# Mutating an antibody Fv against a Bacteroidota acyl carrier protein

An exposed leucine stood out on one helix of the target, an acyl carrier protein from Bacteroidota, with a serine at the head of that helix and acidic residues toward its far end. The binder was an antibody Fv of 229 residues. All structures and changes in binding described here were computed, and none was measured.

Target sequence: MEIKEFIEKFAEIFDETDASTLTPETKFREIDEWSSISALGVIALADEEFDVELSGSELRQVNTIQELYNLISSK

Starting Fv: VH: EVHLVESGGALVKPGGSLKLSCAASGFTGDIFFMSWVRQTPDKRLEWVATISDDEDEKYYPDSVKGQFTISRDNAKNTLYLQMSSLKSEDTAMYYCSISTPYGYGYWGQGTSVTVSS VL: DVLMTQTPLSLPVSLGDQASISCKSSQSLDKRYVKFFYEWYLQKPGQSPKLLVYKISNLFSGVPDRFSGSGSGTDFTLKISRVEAEDLGTYYCFQWRHPPYAFGGGTKLEIK

Here is the predicted structure of the unmutated complex.
């Protein structure tokens, strides 16, 4: 999966945030809608799209969408 | 093995206060949310409070907002529910539960609260 | 508020029957990656609720494969292919995507 497609799927976690407002450099915890529920959504995305078990501690080690994509893809 | 143990349930008069505790042990995975759920005598389940792992987010239904306060002590792995201005409608078995990415899979045995004159 | 309407309230069965329990939400819960927040529980008399299904269709650890969950949009179903005595009790659906979080009213699965 390419980064553009990843950003589109990542945006689906949110109700009001469009993929068009996001870039690989976006710090995802600074998105206005970000909450603990969003973190669970990212874990679901990793499981469904990559068949990867992403931990909360691993998620805390990355800050940008690009870093998140690289982390999930490397597993 | 995960164990959740609630305590602090009692018989109280209307207008009274009570603090419930839930001690968690044996948990080694990620905890995202801890919650209190009550079961009324008619067997309905009602969610009453949730707190996030970092304590930044606390959620209550309107029925108990301003009446109940959820809190955590992460050093003790303990969840609390401070209840005030208790009414007969608050009579229930109170359960604590912990969510993981795979749902609310861990529940205690409950502690009974009875509000009666 | 997202309400969960659960039917039937009582489901009398014979052992070995197929059983089906329905929950309808007042709003769609069908957003991608948020179906994590839809669950089914069984509560046996004198016990706390036990998680059966998470993410609409995933069986929790130790749950036998005669149970299956499905659904989309506002309509969600729990099925038991062949009811056994250990399956008797009250079933609840639960959503925790949108506060206030909500349980269905319950379905009592009992012998005819």
């Amino acid at each position: 999966m390419e980064i553009k497609e990843f950003i589109e799927k990542f945006a689906e976690i949110f109700d009001e945030t469009d993929a068009s407002t996001l870039t690989p450099e976006t710090k995802f915890r600074e998105i206005d809608e970000w909450s603990s529920i969003s973190a669970l959504g990212v874990i679901a995305l990793a499981d469904e799209e990559f068949d990867v078990e992403l931990s909360g501690s691993e998620l805390r080690q990355v800050n940008t969408i690009q870093e998140l994509y690289n982390l999930i893809s490397s597993k | 093995e995960v164990h959740l143990v609630e305590s602090g349930g009692a018989l109280v008069k209307p207008g009274g206060s009570l603090k419930l505790s839930c001690a968690a042990s044996g948990f080694t995975g990620d905890i995202f949310f801890m919650s209190w759920v009550r079961q009324t005598p008619d067997k309905r389940l009602e969610w009453v409070a949730t707190i996030s792992d970092d304590e930044d987010e606390k959620y209550y239904p309107d029925s108990v907002k301003g009446q109940f306060t959820i809190s955590r002590d992460n050093a003790k792995n303990t969840l609390y529910l401070q209840m005030s201005s208790l009414k007969s409608e608050d009579t229930a078995m109170y359960y604590c539960s912990i969510s993981t990415p795979y749902g609310y899979g861990y529940w205690g045995q409950g502690t009974s609260v009875t509000v009666s004159s | 508020d997202v309400l969960m309407t659960q039917t039937p309230l009582s489901l009398p069965v014979s052992l070995g029957d197929q059983a089906s329990i329905s929950c309808k939400s007042s709003q769609s819960l069908d957003k991608r990656y948020v179906k994590f927040f839809y669950e089914w529980y069984l509560q046996k008399p004198g016990q706390s609720p036990k998680l059966l299904v998470y993410k609409i269709s995933n069986l929790f650890s130790g749950v036998p494969d005669r149970f299956s969950g499905s659904g989309s949009g506002t309509d969600f179903t729990l099925k038991i292919s062949r009811v056994e005595a250990e399956d008797l009790g009250t079933y609840y659906c639960f959503q925790w995507r949108h506060p206030p979080y909500a349980f269905g009213g319950g379905t009592k699965l009992e012998i005819k």

Numbering runs sequentially along each chain, without an antibody numbering scheme. Each variant was built on the parent, the best design so far, and compared with it.

## Heavy-chain I31L

Heavy-chain Ile31, in CDR-H1, had no steady contact with the target. Bottom line on I31L: improved predicted binding, and the variant became the parent.

Leucine packed against target Ile43 and Gly56, while heavy-chain Asp30 gained a hydrogen bond to the backbone of target Ser57. Leucine branches farther from the backbone than isoleucine, which probably helped it reach this nonpolar patch.

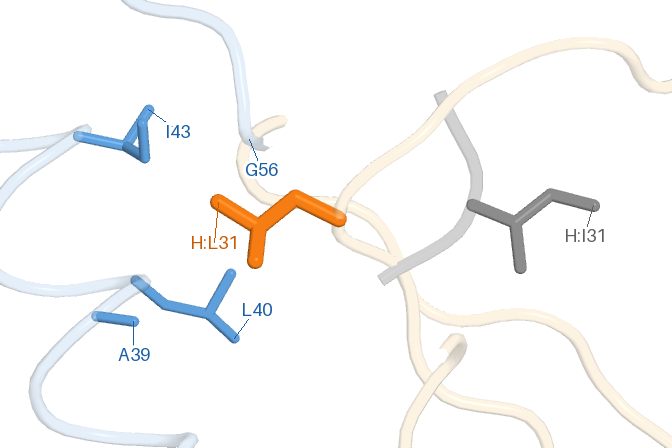
Heavy-chain I31L near target Ala39, Leu40, Ile43 and Gly56, with the old binder laid onto the new pose, the old side chain gray, the new one orange and target residues blue. The close-ups each come from a single predicted structure, whose polar contacts are dashed; some don't hold up in repeat predictions, and the text doesn't count them.

## Light-chain R32P

Light-chain Arg32, in CDR-L1, formed a salt bridge with target Glu12 but lay near the like charge of target Lys9. Binding-wise, the R32P variant was predicted to be essentially unchanged, so the parent stayed.

Proline packed on Glu12, and heavy-chain Leu31 picked up target Ala39. Losing an attraction and a repulsion together may have left little net effect.

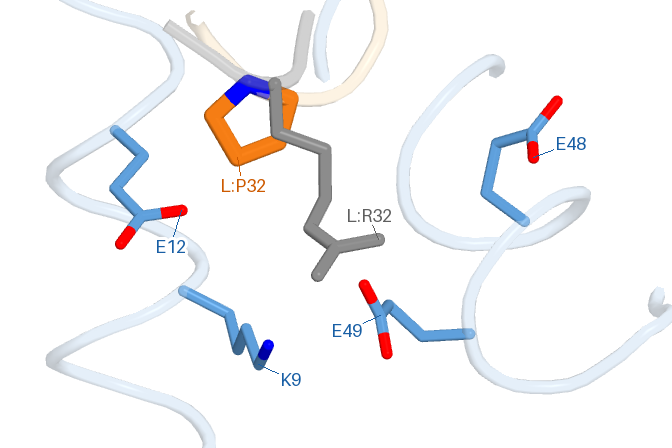
Light-chain R32P with target Lys9, Glu12, Glu48 and Glu49.

## Heavy-chain E57D

Heavy-chain Glu57, in CDR-H2, rested on target Ser35 and Ser36 and hydrogen-bonded to the side chain and backbone of Ser36. E57D seemed to leave predicted affinity intact and was not kept.

Aspartate made the same contacts, although heavy-chain Leu31 slipped off target Gly56. The head of this helix apparently accepted a carboxylate of either length.

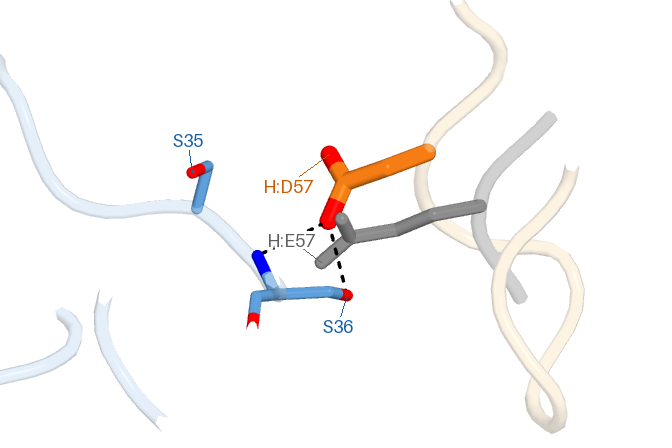
Heavy-chain E57D beside target Ser35 and Ser36.

## Light-chain Y33F

Light-chain Tyr33, in CDR-L1, lay against target Ile13, Ala44, Leu45, Glu48 and Glu49, and hydrogen-bonded to Glu49. Introduced into the binder, Y33F gave a computed affinity that was conserved, and the parent was retained.

Phenylalanine lost the hydrogen bond and packed on target Glu12, Ile13 and Leu45. The ring therefore seemed to matter more than its hydroxyl.

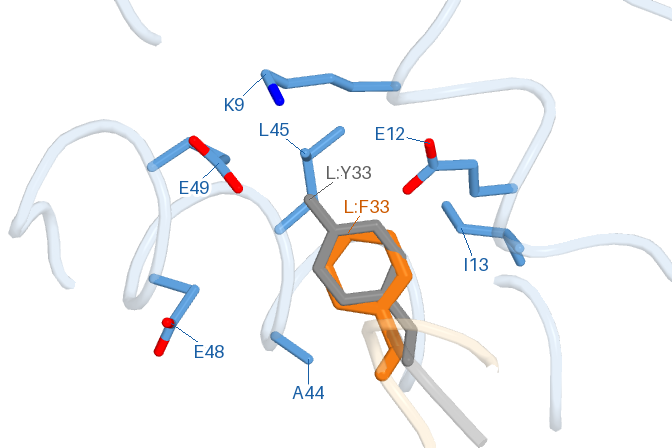
Light-chain Y33F among target Glu12, Ile13, Ala44, Leu45 and Glu49.

## Heavy-chain L31I with light-chain K31H and R97K

Heavy-chain Leu31 packed on target Ile43 and Gly56. Light-chain Lys31 grazed target Glu12 and Phe14, and light-chain Arg97, in CDR-L3, hydrogen-bonded to the backbone of target Ile13. Bottom line on the three mutations: poorer predicted binding, so all were dropped.

Ile31 and Lys97 made no steady contact. His31 packed on Ile13, and heavy-chain Phe32 moved onto target Leu40, Ile43 and Gly56. Undoing the earlier leucine gain was a plausible cause, but the light-chain mutations may have contributed.

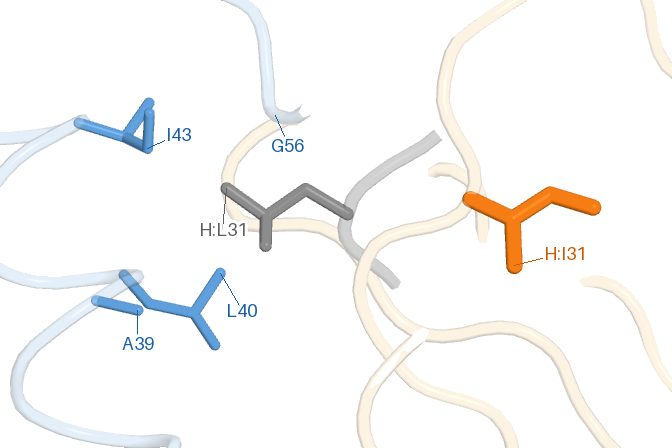
Heavy-chain L31I with target Ala39, Leu40, Ile43 and Gly56.

## Heavy-chain F33M

Heavy-chain Phe33, in CDR-H1, covered target Ser36, Ile37 and Leu40. In modelled binding, the F33M variant was about level with the parent, which stayed.

Methionine kept Ser36 and Ile37 but not Leu40, and small contacts shifted in the light chain. A flexible nonpolar side chain could apparently stand in for this ring.

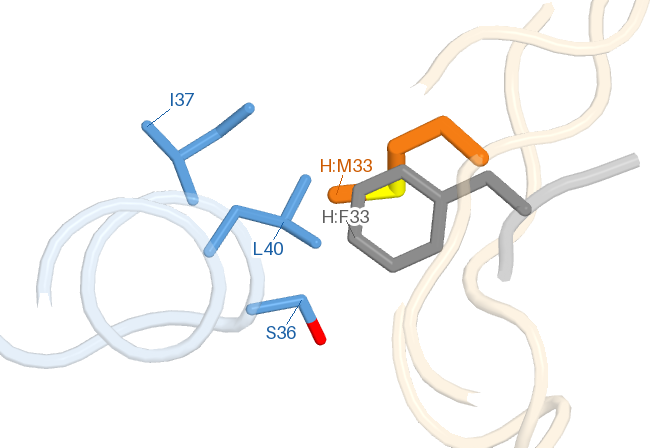
Heavy-chain F33M against target Ser36, Ile37 and Leu40.

## Light-chain Y101E

Light-chain Tyr101, in CDR-L3, only brushed target Ile37. Y101E appeared to diminish predicted affinity and was discarded.

Glutamate had no steady target contact, and so small a change in contacts did not explain the result. A negative charge may have been unwelcome near an acidic target, or the tyrosine may have supported neighboring loops.

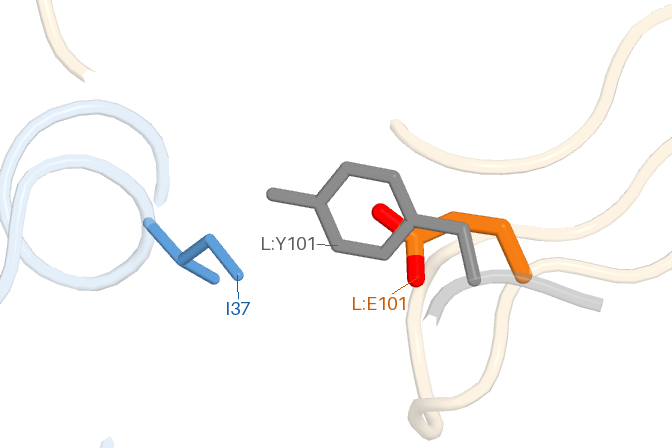
Light-chain Y101E near target Ile37.

## Heavy-chain Y102A

Heavy-chain Tyr102, in CDR-H3, made only glancing contact with target Ile43 and Glu53. Once in the binder, Y102A gave an expected affinity much like the parent's, and it was not carried forward.

Alanine had no steady contact with the target. In this parent, the tyrosine was probably too loosely engaged to be missed.

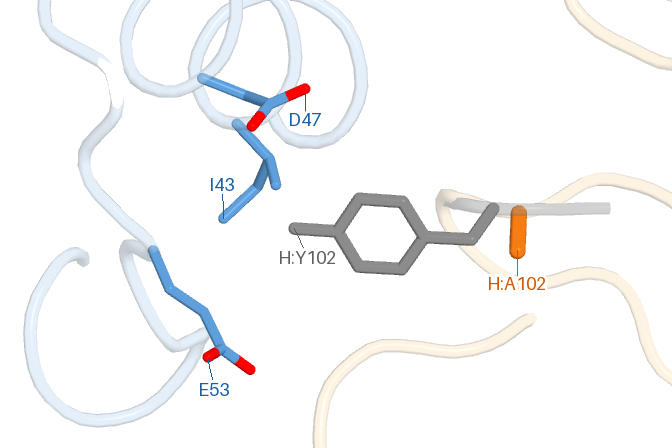
Heavy-chain Y102A with target Ile43, Asp47 and Glu53.

## Heavy-chain P101V with light-chain H98Y

Heavy-chain Pro101, in CDR-H3, sat on target Leu40 and Ile43, while light-chain His98, in CDR-L3, scarcely reached target Asp15. Bottom line on this pair: improved binding in the prediction, and both mutations entered the parent.

Valine kept proline's nonpolar partners. Tyrosine packed on Asp15 and hydrogen-bonded to it, and light-chain Lys35 gained a salt bridge with target Glu48. Tyrosine's longer reach offered one explanation, but neither mutation was tested alone.

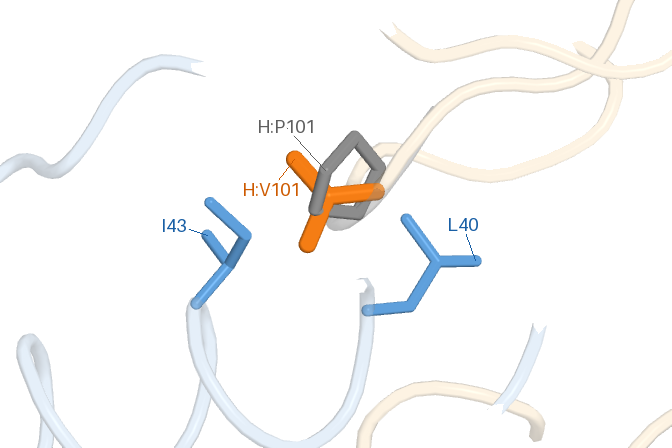
Heavy-chain P101V against target Leu40 and Ile43.

## Heavy-chain F33L, E57D and T100S

In the heavy chain, Phe33 covered target Ser36, Ile37 and Leu40, Glu57 held target Ser35 and Ser36, and Thr100, in CDR-H3, had no steady contact. Binding-wise, this variant was predicted to be improved, and it became the parent.

Leu33 touched only Leu40, Asp57 preserved the serine contacts, and Ser100 still made no steady contact. Elsewhere, heavy-chain Leu31 regained target Gly56 and heavy-chain Tyr102 settled on target Ile43 and Glu53, while heavy-chain Asp30 lost a backbone hydrogen bond with target Arg60. Smaller side chains may have let the loops seat better. E57D alone had been neutral in an earlier parent, and no single mutation could be credited.

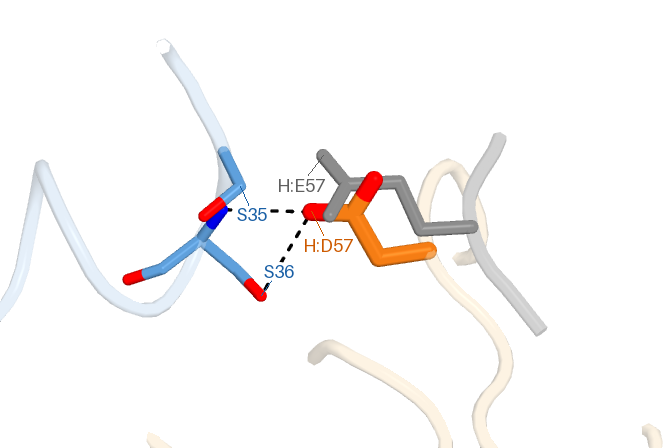
Heavy-chain E57D next to target Ser35 and Ser36.

## Light-chain F36Y

Light-chain Phe36, in CDR-L1, packed on target Ala44, Asp47 and Glu48. F36Y seemed to enhance computed affinity and was carried forward.

Tyrosine kept that packing and added hydrogen bonds to Asp47 and to the side chain and backbone of Glu48. The ring already lay against the acidic end of the helix, so a hydroxyl could probably find partners at little cost.

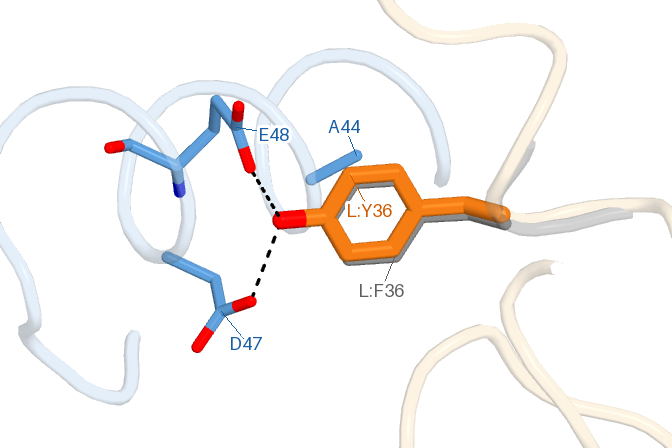
Light-chain F36Y with target Ala44, Asp47 and Glu48.

## Heavy-chain F32V with light-chain R32Y

Heavy-chain Phe32, in CDR-H1, had no steady target contact. Light-chain Arg32, still near target Lys9, now packed on target Glu12 and formed salt bridges with target Glu48 and Glu49. Introduced together, F32V and R32Y gave a predicted affinity that was compromised, and the parent stayed.

Val32 remained out of contact, and Tyr32 merely packed on Glu48. The lost salt bridges may have mattered, though proline had been tolerated here when arginine was paired differently. Removing the heavy-chain ring could also have unsettled CDR-H1.

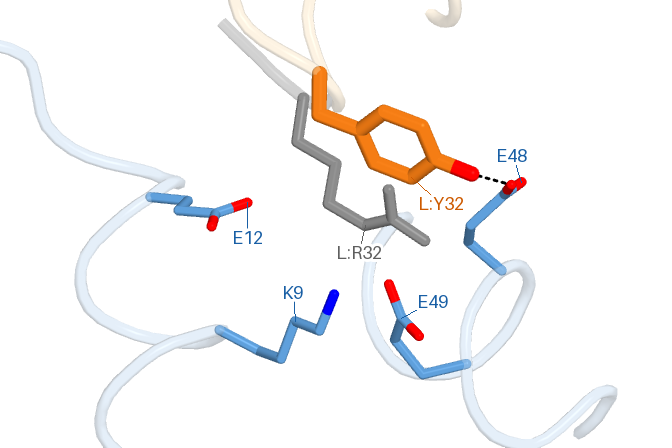
Light-chain R32Y with target Lys9, Glu12, Glu48 and Glu49.

## Light-chain Y36H

Light-chain Tyr36 packed on target Ala44, Asp47 and Glu48 and hydrogen-bonded to the acidic pair. Bottom line on Y36H: poorer modelled binding, so tyrosine was retained.

Histidine kept the packing and the bond to Asp47, but no longer bonded to Glu48. Light-chain Lys35 also lost its salt bridge to Glu48, and new salt bridges to target Glu12 and Asp15 evidently did not compensate. The shorter side chain probably could not span both acids.

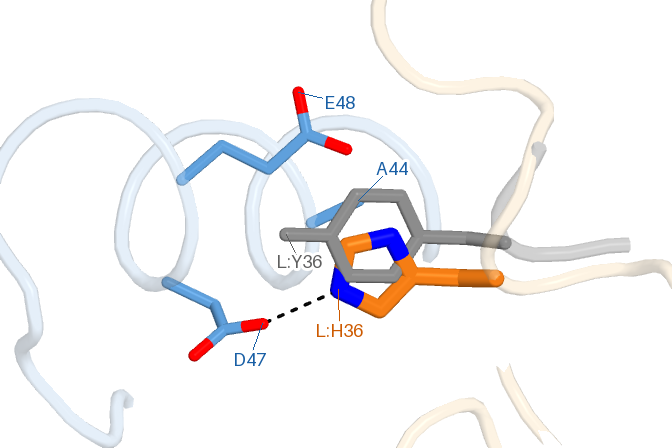
Light-chain Y36H beside target Ala44, Asp47 and Glu48.

## Heavy-chain S100W and Y102R with light-chain Y36F

Heavy-chain Ser100 grazed target Leu40, and heavy-chain Tyr102 packed on target Ile43 and Glu53 and hydrogen-bonded to the backbone of target Leu54. Light-chain Tyr36 was bonded to target Asp47 and Glu48. Binding-wise, this variant was computed to be impaired and was set aside.

Trp100 barely met the target despite its bulk. Arg102 kept the packing and traded the Leu54 bond for a salt bridge with Asp47, while Phe36 packed without hydrogen bonds. Losing that hydroxyl fitted the earlier results at light-chain position 36, although the three effects were not separated.

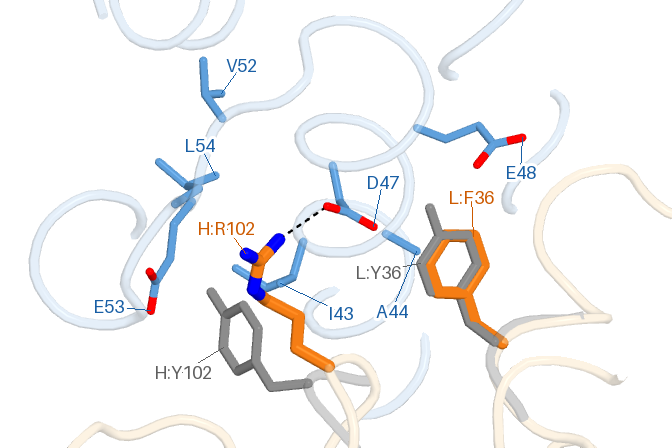
Light-chain Y36F and heavy-chain Y102R with target Ile43, Ala44, Asp47, Glu48, Glu53 and Leu54.

## Light-chain Y33V

Light-chain Tyr33 stretched across target Glu12, Ile13, Ala44, Leu45, Glu48 and Glu49, with a hydrogen bond to Glu49. Y33V seemed to diminish predicted affinity sharply and was rejected.

Valine reached only Ala44 and Leu45. Light-chain Phe37 lost target Ile37, and light-chain Lys55 lost its salt bridge with Glu48. Since phenylalanine had been tolerated, the likely cause was the missing ring, which had filled the space between two target helices.

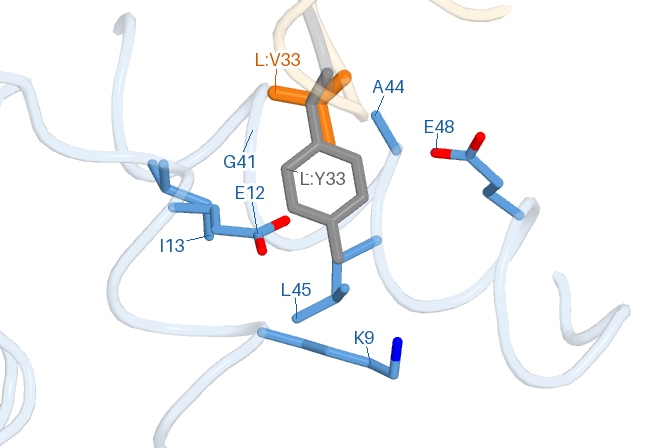
Light-chain Y33V among target Glu12, Ile13, Ala44, Leu45 and Glu48.

## The best design and what the target favors

The best design carried heavy-chain I31L, F33L, E57D, T100S and P101V with light-chain F36Y and H98Y. It was predicted to bind far better than the starting Fv, with a confidently modelled interface.

Final Fv: VH: EVHLVESGGALVKPGGSLKLSCAASGFTGDLFLMSWVRQTPDKRLEWVATISDDEDDKYYPDSVKGQFTISRDNAKNTLYLQMSSLKSEDTAMYYCSISSVYGYGYWGQGTSVTVSS VL: DVLMTQTPLSLPVSLGDQASISCKSSQSLDKRYVKYFYEWYLQKPGQSPKLLVYKISNLFSGVPDRFSGSGSGTDFTLKISRVEAEDLGTYYCFQWRYPPYAFGGGTKLEIK

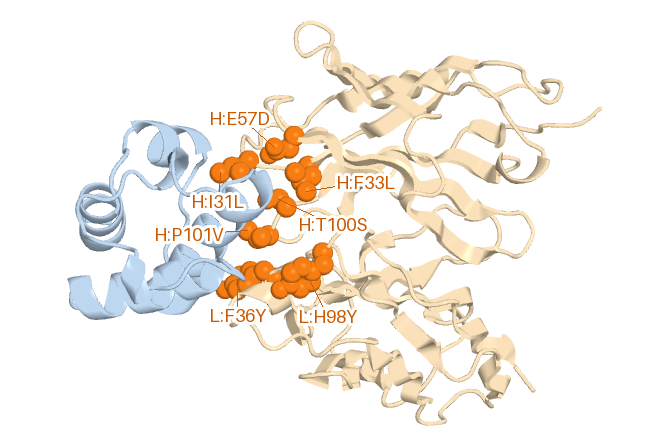
The final complex, with the target pale blue, the binder pale orange and side chains that differ from the start as orange spheres.

The predictions favored nonpolar cover over target Ile37, Leu40 and Ile43, supplied by heavy-chain Leu31, Leu33 and Val101 and light-chain Phe37 and Trp96. Target Ile13 and Leu45 called for an aromatic ring at light-chain position 33, with the hydroxyl optional. Target Ser36 accepted either aspartate or glutamate at heavy-chain position 57.

Around this center, the predictions favored hydrogen-bond donors and positive charges facing the target's acids. The clearest case was light-chain Tyr36 against Asp47 and Glu48, accompanied by light-chain Lys35 and Lys55. Light-chain Arg97 and Tyr98 met target Asp15, though their individual worth was not isolated.

The changes to avoid, by the same predictions, were a small side chain at light-chain position 33, phenylalanine or histidine in place of light-chain Tyr36, isoleucine in place of heavy-chain Leu31, and glutamate at light-chain position 101.